Biochemist: The target is a PaaI family thioesterase from Bacteroidota, possibly just one domain of it.

Target sequence: MDRVGTSEFLIQQYLDNNAFTQLIGLDFTLIEPGEVNYRLVIDSRHLATPGFLHGGVVTTMLDATMGAGAMSLVAGEWKVVTTIEMQVNFLKPAFVGNTIQAQSEVLRKGKGVIFMKATLRNEDNGILAVANGSFYPLDAGKAGYVLN

Starting minibinder: SLLWRLYAYKPAGPALREALLNDFPFEEAEARLRGHAAREEARLGPDTDPDDVDEFREWKGDLDELLEIARDPANYAEVRREFREMQAFLDRR

Computed backbone of the complex, before any changes:
């Protein structure tokens, strides 16, 4: 019997190995498989121009949130995911000192492809950006992840 | 893992928590989970998206496997312990 810890171990390894989200300072929450949240308190590291949040940070948050959400759906099969395609709509700016959160939603777990949505919101629950994307599951061993 | 695959099927979340987090004997947990599966199966019709039907059928196969394993009392105790650990992992986030 696979221990529940095998899937959690893969998820934790995935999070621990993601140097880029750590560099940016993203805080992860796993609500349930397919539903994850990344939170960021914006500081000067995240700016494109003075005071203005970099669109690349927005894109990274949405990609990471959808990807982790999709990965959590297939972790039980010892799989991780890779981004096939994503589309982002940038709706409102954000600024230093704002706390922002991206949360994922499963659109469809199809044959061989997982479709995800993510919404980025500010402290007032205002929508700053939305994204959808498609993700390809692959064997975690082939991606370099190891069993405990 | 089998439990993670079962829980990753979102319609089953509440039923799994009810059946496995309460102190039910196996027969009660089994009856509750099979009841949930039967109600979900009854909602399938000719207009149901084939991918949704396939996802349910895969989940149902995993459920059948879990219940066969858990019929042994020692395995049932272990399944419940593992499910509680999964929930604690989620609650920490």
């Amino acid at each position: 019997m696979d221990r529940v810890g095998t899937s959690e171990f893969l998820i934790q390894q995935y999070l621990d190995n993601n140097a880029f989200t750590q560099l940016i300072g993203l805080d992860f929450t796993l609500i349930e498989p397919g539903e994850v949240n990344y939170r960021l308190v914006i500081d000067s590291r995240h700016l494109a121009t003075p005071g203005f949040l970099h669109g690349g940070v927005v894109t990274t948050m949405l990609d990471a949130t959808m990807g982790a959400g999709a990965m959590s759906l297939v972790a039980g099969e010892w799989k991780v995911v890779t981004t096939i395609e994503m589309q982002v709509n940038f709706l409102k700016p954000a600024f230093v000192g704002n706390t922002i959160q991206a949360q994922s939603e499963v659109l469809r777990k199809g044959k061989g492809v997982i479709f995800m949505k993510a919404t980025l919101r500010n402290e007032d629950n205002g929508i700053l950006a939305v994204a959808n994307g498609s993700f390809y599951p692959l064997d975690a061993g082939k991606a370099g992840y190891v069993l405990n | 893992s089998l439990l993670w695959r079962l829980y990753a099927y979102k319609p089953a979340g509440p039923a799994l928590r009810e059946a496995l987090l309460n102190d039910f004997p196996f027969e009660e947990a089994e009856a509750r989970l099979r009841g949930h599966a039967a109600r979900e199966e009854a909602r399938l019709g000719p207009d149901t998206d084939p991918d949704d039907v396939d996802e349910f059928r895969e989940w149902k196969g995993d459920l059948d496997e879990l219940l066969e394993i858990a019929r042994d009392p020692a395995n049932y105790a272990e399944v419940r312990r593992e499910f509680r650990e999964m929930q604690a992992f989620l609650d920490r986030r």

Structural biologist: Every structure here is computed, and every binding outcome is predicted from those modelled interfaces rather than measured.

Biochemist: Rank the binder edit Glu55His against the starting design, our incumbent. Which binds more strongly?

Structural biologist: The incumbent, by a wide predicted margin. Glu55, in the binder's fourth helix, only grazes the target's Lys109, yet histidine leaves no reliable binding pose. Losing a negative charge near that lysine may matter, though so faint a contact hardly explains the drop.

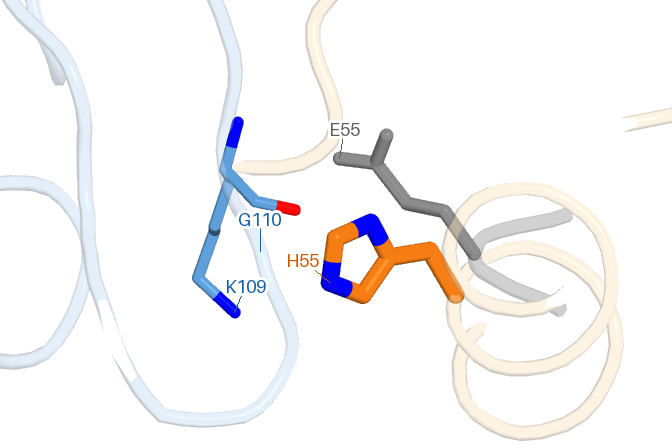
Glu55His beside the target's Lys109 and Gly110, with the old side chain gray, the new one orange and target residues blue. In every panel, a dashed line is a polar contact in that particular model; only those that persist from model to model count as bonds in the text.

Biochemist: Does Leu2Met reduce the binder's hold on the target?

Structural biologist: Yes, the predicted hold is greatly reduced. Leu2, in the first helix, just brushes the target's Asp2, and the methionine variant cannot be placed with confidence. The contacts don't explain why.

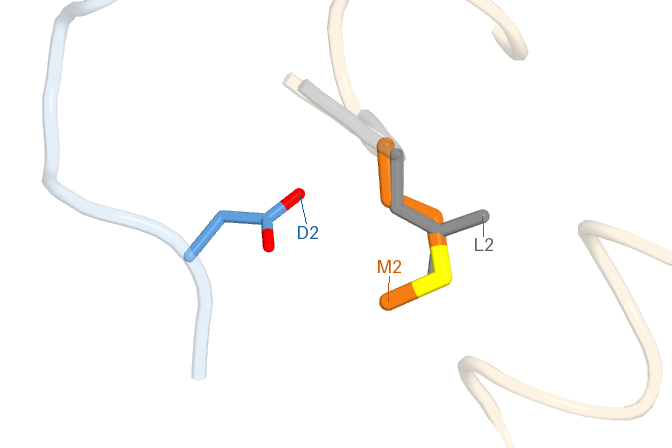
Leu2Met beside the target's Asp2.

Biochemist: Should I prioritize Arg93Leu when choosing binders to make?

Structural biologist: No, predicted binding falls steeply. Arg93, the binder's last residue, hydrogen-bonds to the target's Gln12 and, through its own backbone, to Thr29, while resting against Thr29 and Leu30. Leucine gives no convincing pose, perhaps because its side chain can pack but cannot hydrogen-bond.

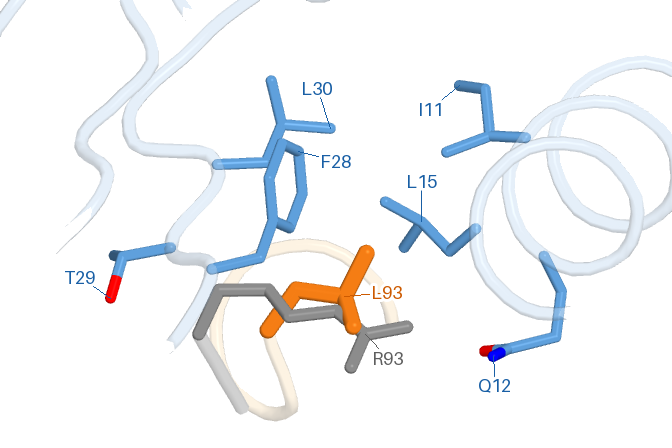
Arg93Leu with the target's Gln12, Thr29, Leu30 and nearby residues.

Biochemist: If I introduce Glu82Met, does binding go down?

Structural biologist: Yes, it drops sharply in the prediction. Glu82, in the fifth helix, lies against the target's Val4. Methionine might seem a natural partner for valine, but no dependable pose emerges. I suspect the acidic group suits the target's partly polar N-terminal stretch.

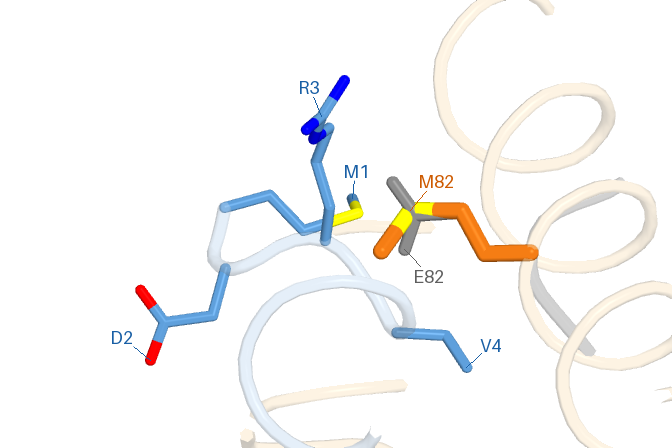
Glu82Met, laid onto the incumbent's pose, with the target's Met1, Asp2, Arg3 and Val4.

Biochemist: Would Lys10Ala make the binder better?

Structural biologist: Probably not; it looks far worse in the model. Lys10, in the second helix, forms salt bridges with the target's Glu32 and Glu35. Alanine has neither the reach nor the charge for that, which plausibly explains why its pose is uncertain.

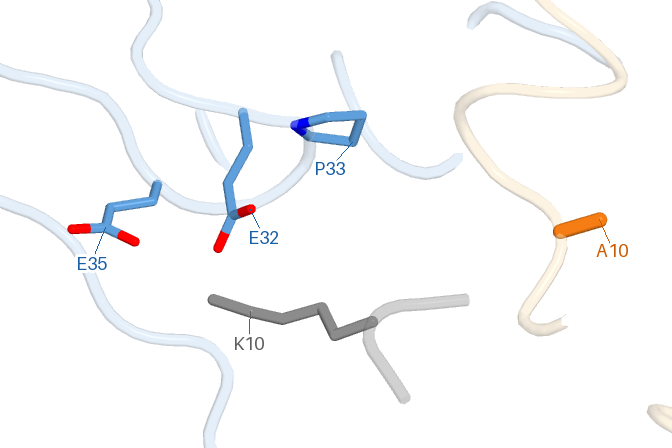
Lys10Ala, laid onto the incumbent's pose, with the target's Glu32, Pro33 and Glu35.

Biochemist: What's the binding outcome of Leu90Phe?

Structural biologist: A predicted improvement, making this the incumbent. In the binder's tail, Leu90 packs only against the target's Leu30, whereas phenylalanine extends along that strand over Ile31 and Glu32 to Pro33. The broad ring seems to cover this surface better. The binder also gains hydrogen bonds from Tyr7 to Glu32 and from Lys10 to the Pro33 backbone.

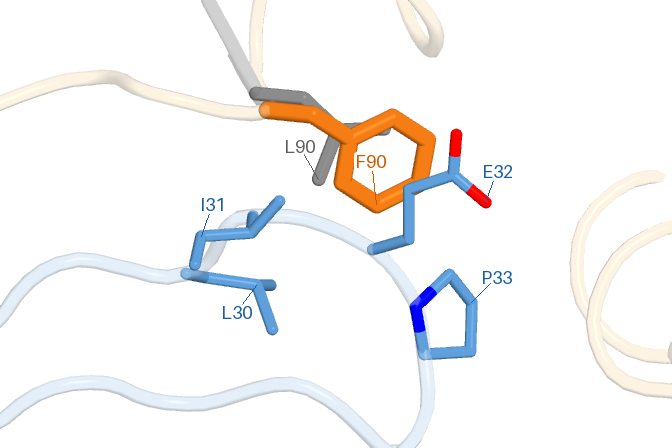
Leu90Phe with the target's Leu30, Ile31, Glu32 and Pro33.

Biochemist: For the next step, rank Phe90Met against that incumbent.

Structural biologist: The incumbent is predicted to bind much more strongly. Its ring spans the target's Leu30 through Pro33, while methionine yields no trustworthy pose. Since leucine also trails phenylalanine, I infer that the site favors a flat, rigid ring over a merely hydrophobic chain.

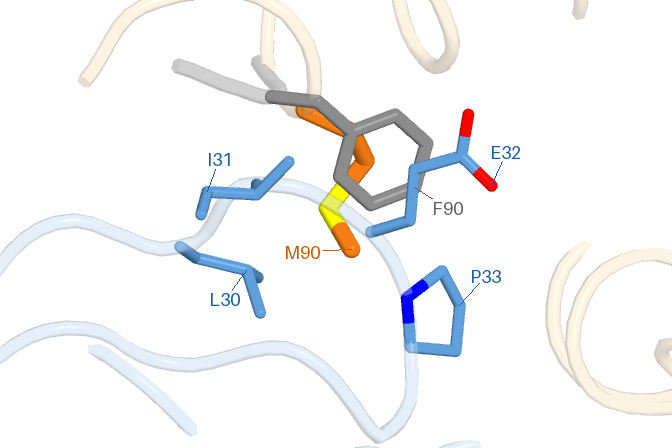
Phe90Met, laid onto the incumbent's pose, with the target's Leu30 through Pro33.

Biochemist: Does Ala8Trp weaken the hold?

Structural biologist: Yes, the modelled hold is far weaker. Ala8, in the first helix, sits against the target's Pro33 and Leu73, and with tryptophan the binder finds no clear placement. There is probably too little room for such a large ring.

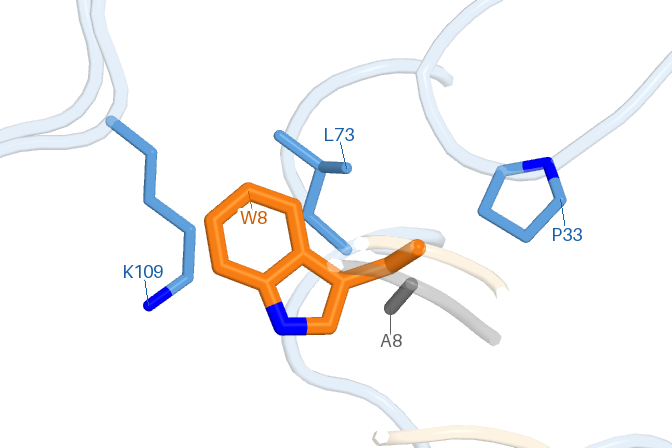
Ala8Trp with the target's Pro33, Leu73 and Lys109.

Biochemist: Does Glu82Gln deserve priority?

Structural biologist: No, expected binding falls a long way. In this incumbent, Glu82 only skims the target's Asp2 and Val4, while glutamine actually packs against Val4, so the contacts don't account for the loss. Glutamine keeps the shape and, like methionine, removes the charge, which hints that charge matters here.

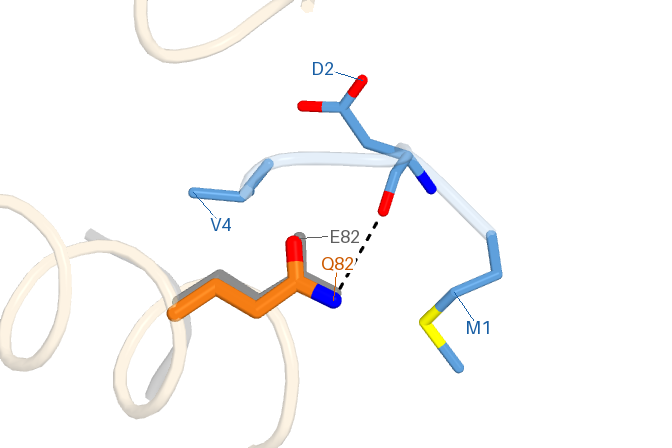
Glu82Gln with the target's Met1, Asp2 and Val4.

Biochemist: With Lys10Ser, does binding go down?

Structural biologist: Yes, the prediction is a drop. Lys10 makes a salt bridge with the target's Glu32 and a hydrogen bond to the Pro33 backbone; serine keeps no lasting contact. A new salt bridge between the binder's Glu55 and the target's Lys109 doesn't compensate. Like alanine, serine presumably lacks the length and positive charge needed.

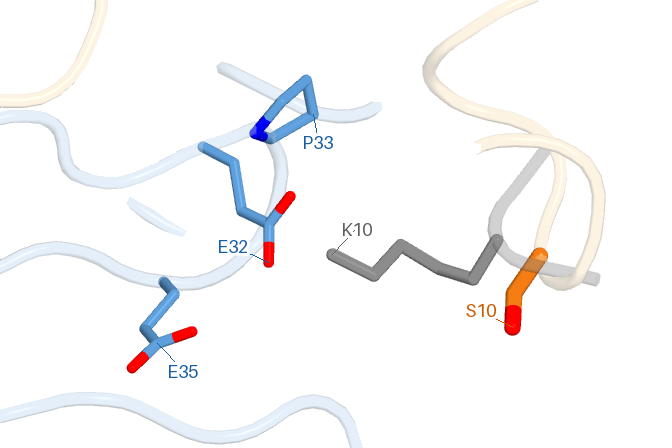
Lys10Ser with the target's Glu32, Pro33 and Glu35.

Biochemist: Would Glu55Asp improve the binder?

Structural biologist: Probably, yes; it is predicted to bind better and becomes the incumbent, keeping Phe90. Glutamate grazes the target's Lys109, and aspartate grazes both Lys109 and Lys111. Unlike histidine, it preserves the negative charge beside these lysines. Elsewhere, the binder's Glu78 and Glu82 gain salt bridges to the target's Arg3, so the benefit may be indirect.

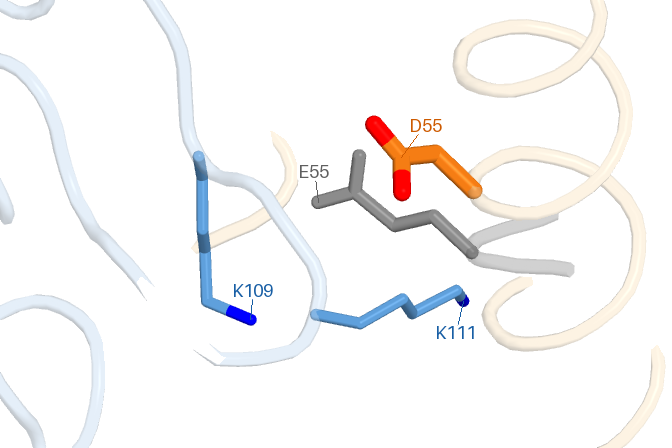
Glu55Asp with the target's Lys109 and Lys111.

Biochemist: What does Gly13Arg do to binding?

Structural biologist: It brings a predicted improvement and joins Phe90 and Asp55 in the incumbent. Gly13, in the second helix, has no persistent target contact. Arginine lies against the target's Pro33 and hydrogen-bonds to its backbone. Meanwhile, the binder's Lys10 loses its bonds to Glu32 and Pro33, and its Glu78 loses the bridge to Arg3. Arginine appears to take over part of the lysine's role while adding packing.

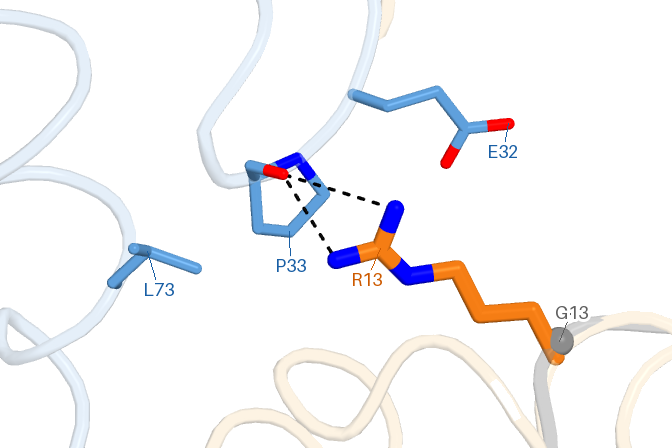
Gly13Arg with the target's Glu32, Pro33 and Leu73.

Biochemist: Which binds more strongly, Leu2Ala or the incumbent?

Structural biologist: The incumbent, according to the prediction. Leu2 now makes a backbone hydrogen bond to the target's Asp2, while alanine loses touch. The binder's Ser1 and Trp4 gain contacts, but its Glu82 loses packing on Arg3 and a hydrogen bond to Val4, and its Glu85 leaves Val4. Alanine has the same backbone, so leucine may help position this end of the binder in a way neither alanine nor methionine does.

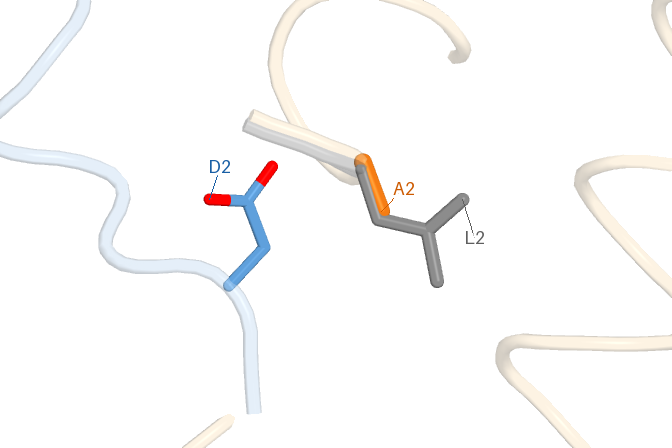
Leu2Ala beside the target's Asp2.

Biochemist: Does Arg92Gln loosen the hold?

Structural biologist: Yes, the computed hold is reduced. Arg92, in the tail, forms a salt bridge with the target's Glu32, and neutral glutamine makes no stable contact. The binder's Arg13 picks up a bridge to Glu32 but gives up its packing on Pro33, while its Ala8 parts from Leu73 and its Phe90 from Ile31. Arg92's charge may therefore steady the surrounding packing too.

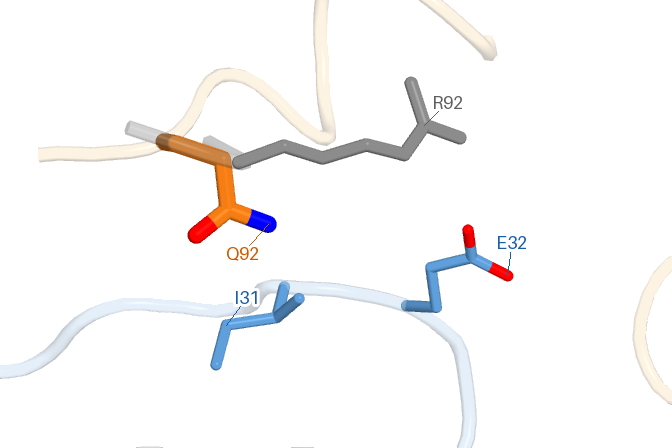
Arg92Gln with the target's Ile31 and Glu32.

Biochemist: Should I prioritize Glu82Ser?

Structural biologist: No, predicted binding falls. Here Glu82 packs against the target's Arg3 and Val4 and hydrogen-bonds to the Val4 backbone. Serine retains only the Val4 packing. The binder's Leu3 and Glu85 also lose Val4, and neither new contacts from its Ser1 and Trp4 nor Glu85's separation from the like-charged target Glu8 makes up for it. Methionine, glutamine and serine all lack the carboxylate, which suggests that group is what counts.

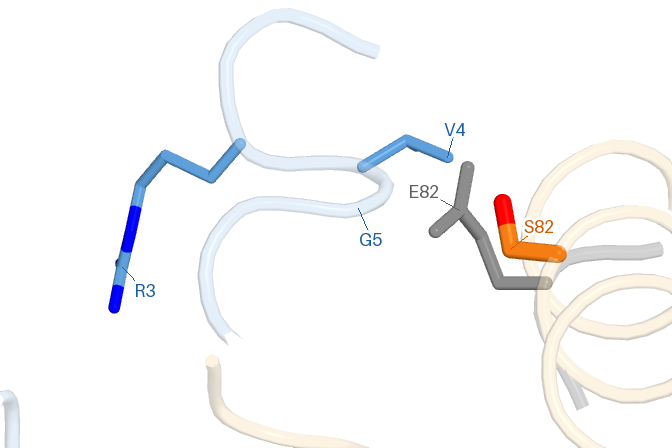
Glu82Ser with the target's Arg3, Val4 and Gly5.

Biochemist: Which design comes out best overall?

Structural biologist: The one carrying Gly13Arg/Glu55Asp/Leu90Phe. It is predicted to bind far better than the start, with a confidently modelled interface.

Final sequence: SLLWRLYAYKPARPALREALLNDFPFEEAEARLRGHAAREEARLGPDTDPDDVDDFREWKGDLDELLEIARDPANYAEVRREFREMQAFFDRR

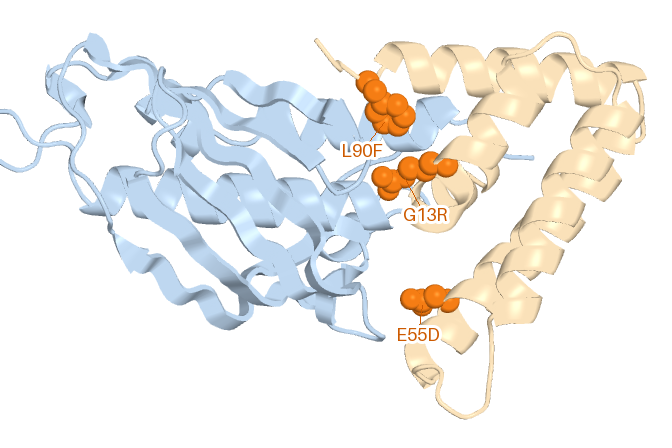
The final complex, with the target pale blue, the binder pale orange and side chains that differ from the start as orange spheres.

Biochemist: So what does this target want from a binder?

Structural biologist: The predictions favor aromatic coverage of the target's Leu30 to Pro33 stretch and the neighboring helix. The binder's Phe90 lies along the strand, its Trp4 and Phe89 both pack against Ile11 and Leu30, and its Tyr7 meets Glu32 and Pro33. Of these, only position 90 is varied, and phenylalanine does best. Binder position 8, against the target's Leu73, seems to need a small side chain.

Around that core, they favor complementary charge. Long, basic side chains suit the target's Glu32 and Pro33, supplied in the final model by the binder's Arg13, Arg17 and Arg92. Acidic ones suit the target's basic patch: the binder's Asp49 and Asp51 pair with Arg108, Asp54 pairs with Lys111, and aspartate is preferred at 55. At the target's N-terminus, they favor keeping the binder's Leu2 and Glu82.

The edits to avoid are great bulk at binder position 8, aliphatic replacements for Phe90, and loss of charge at 55, 82 or 92. Removing the charge at 10 or 93 also lowers predicted binding in earlier designs, although neither residue keeps a steady target contact in the final model.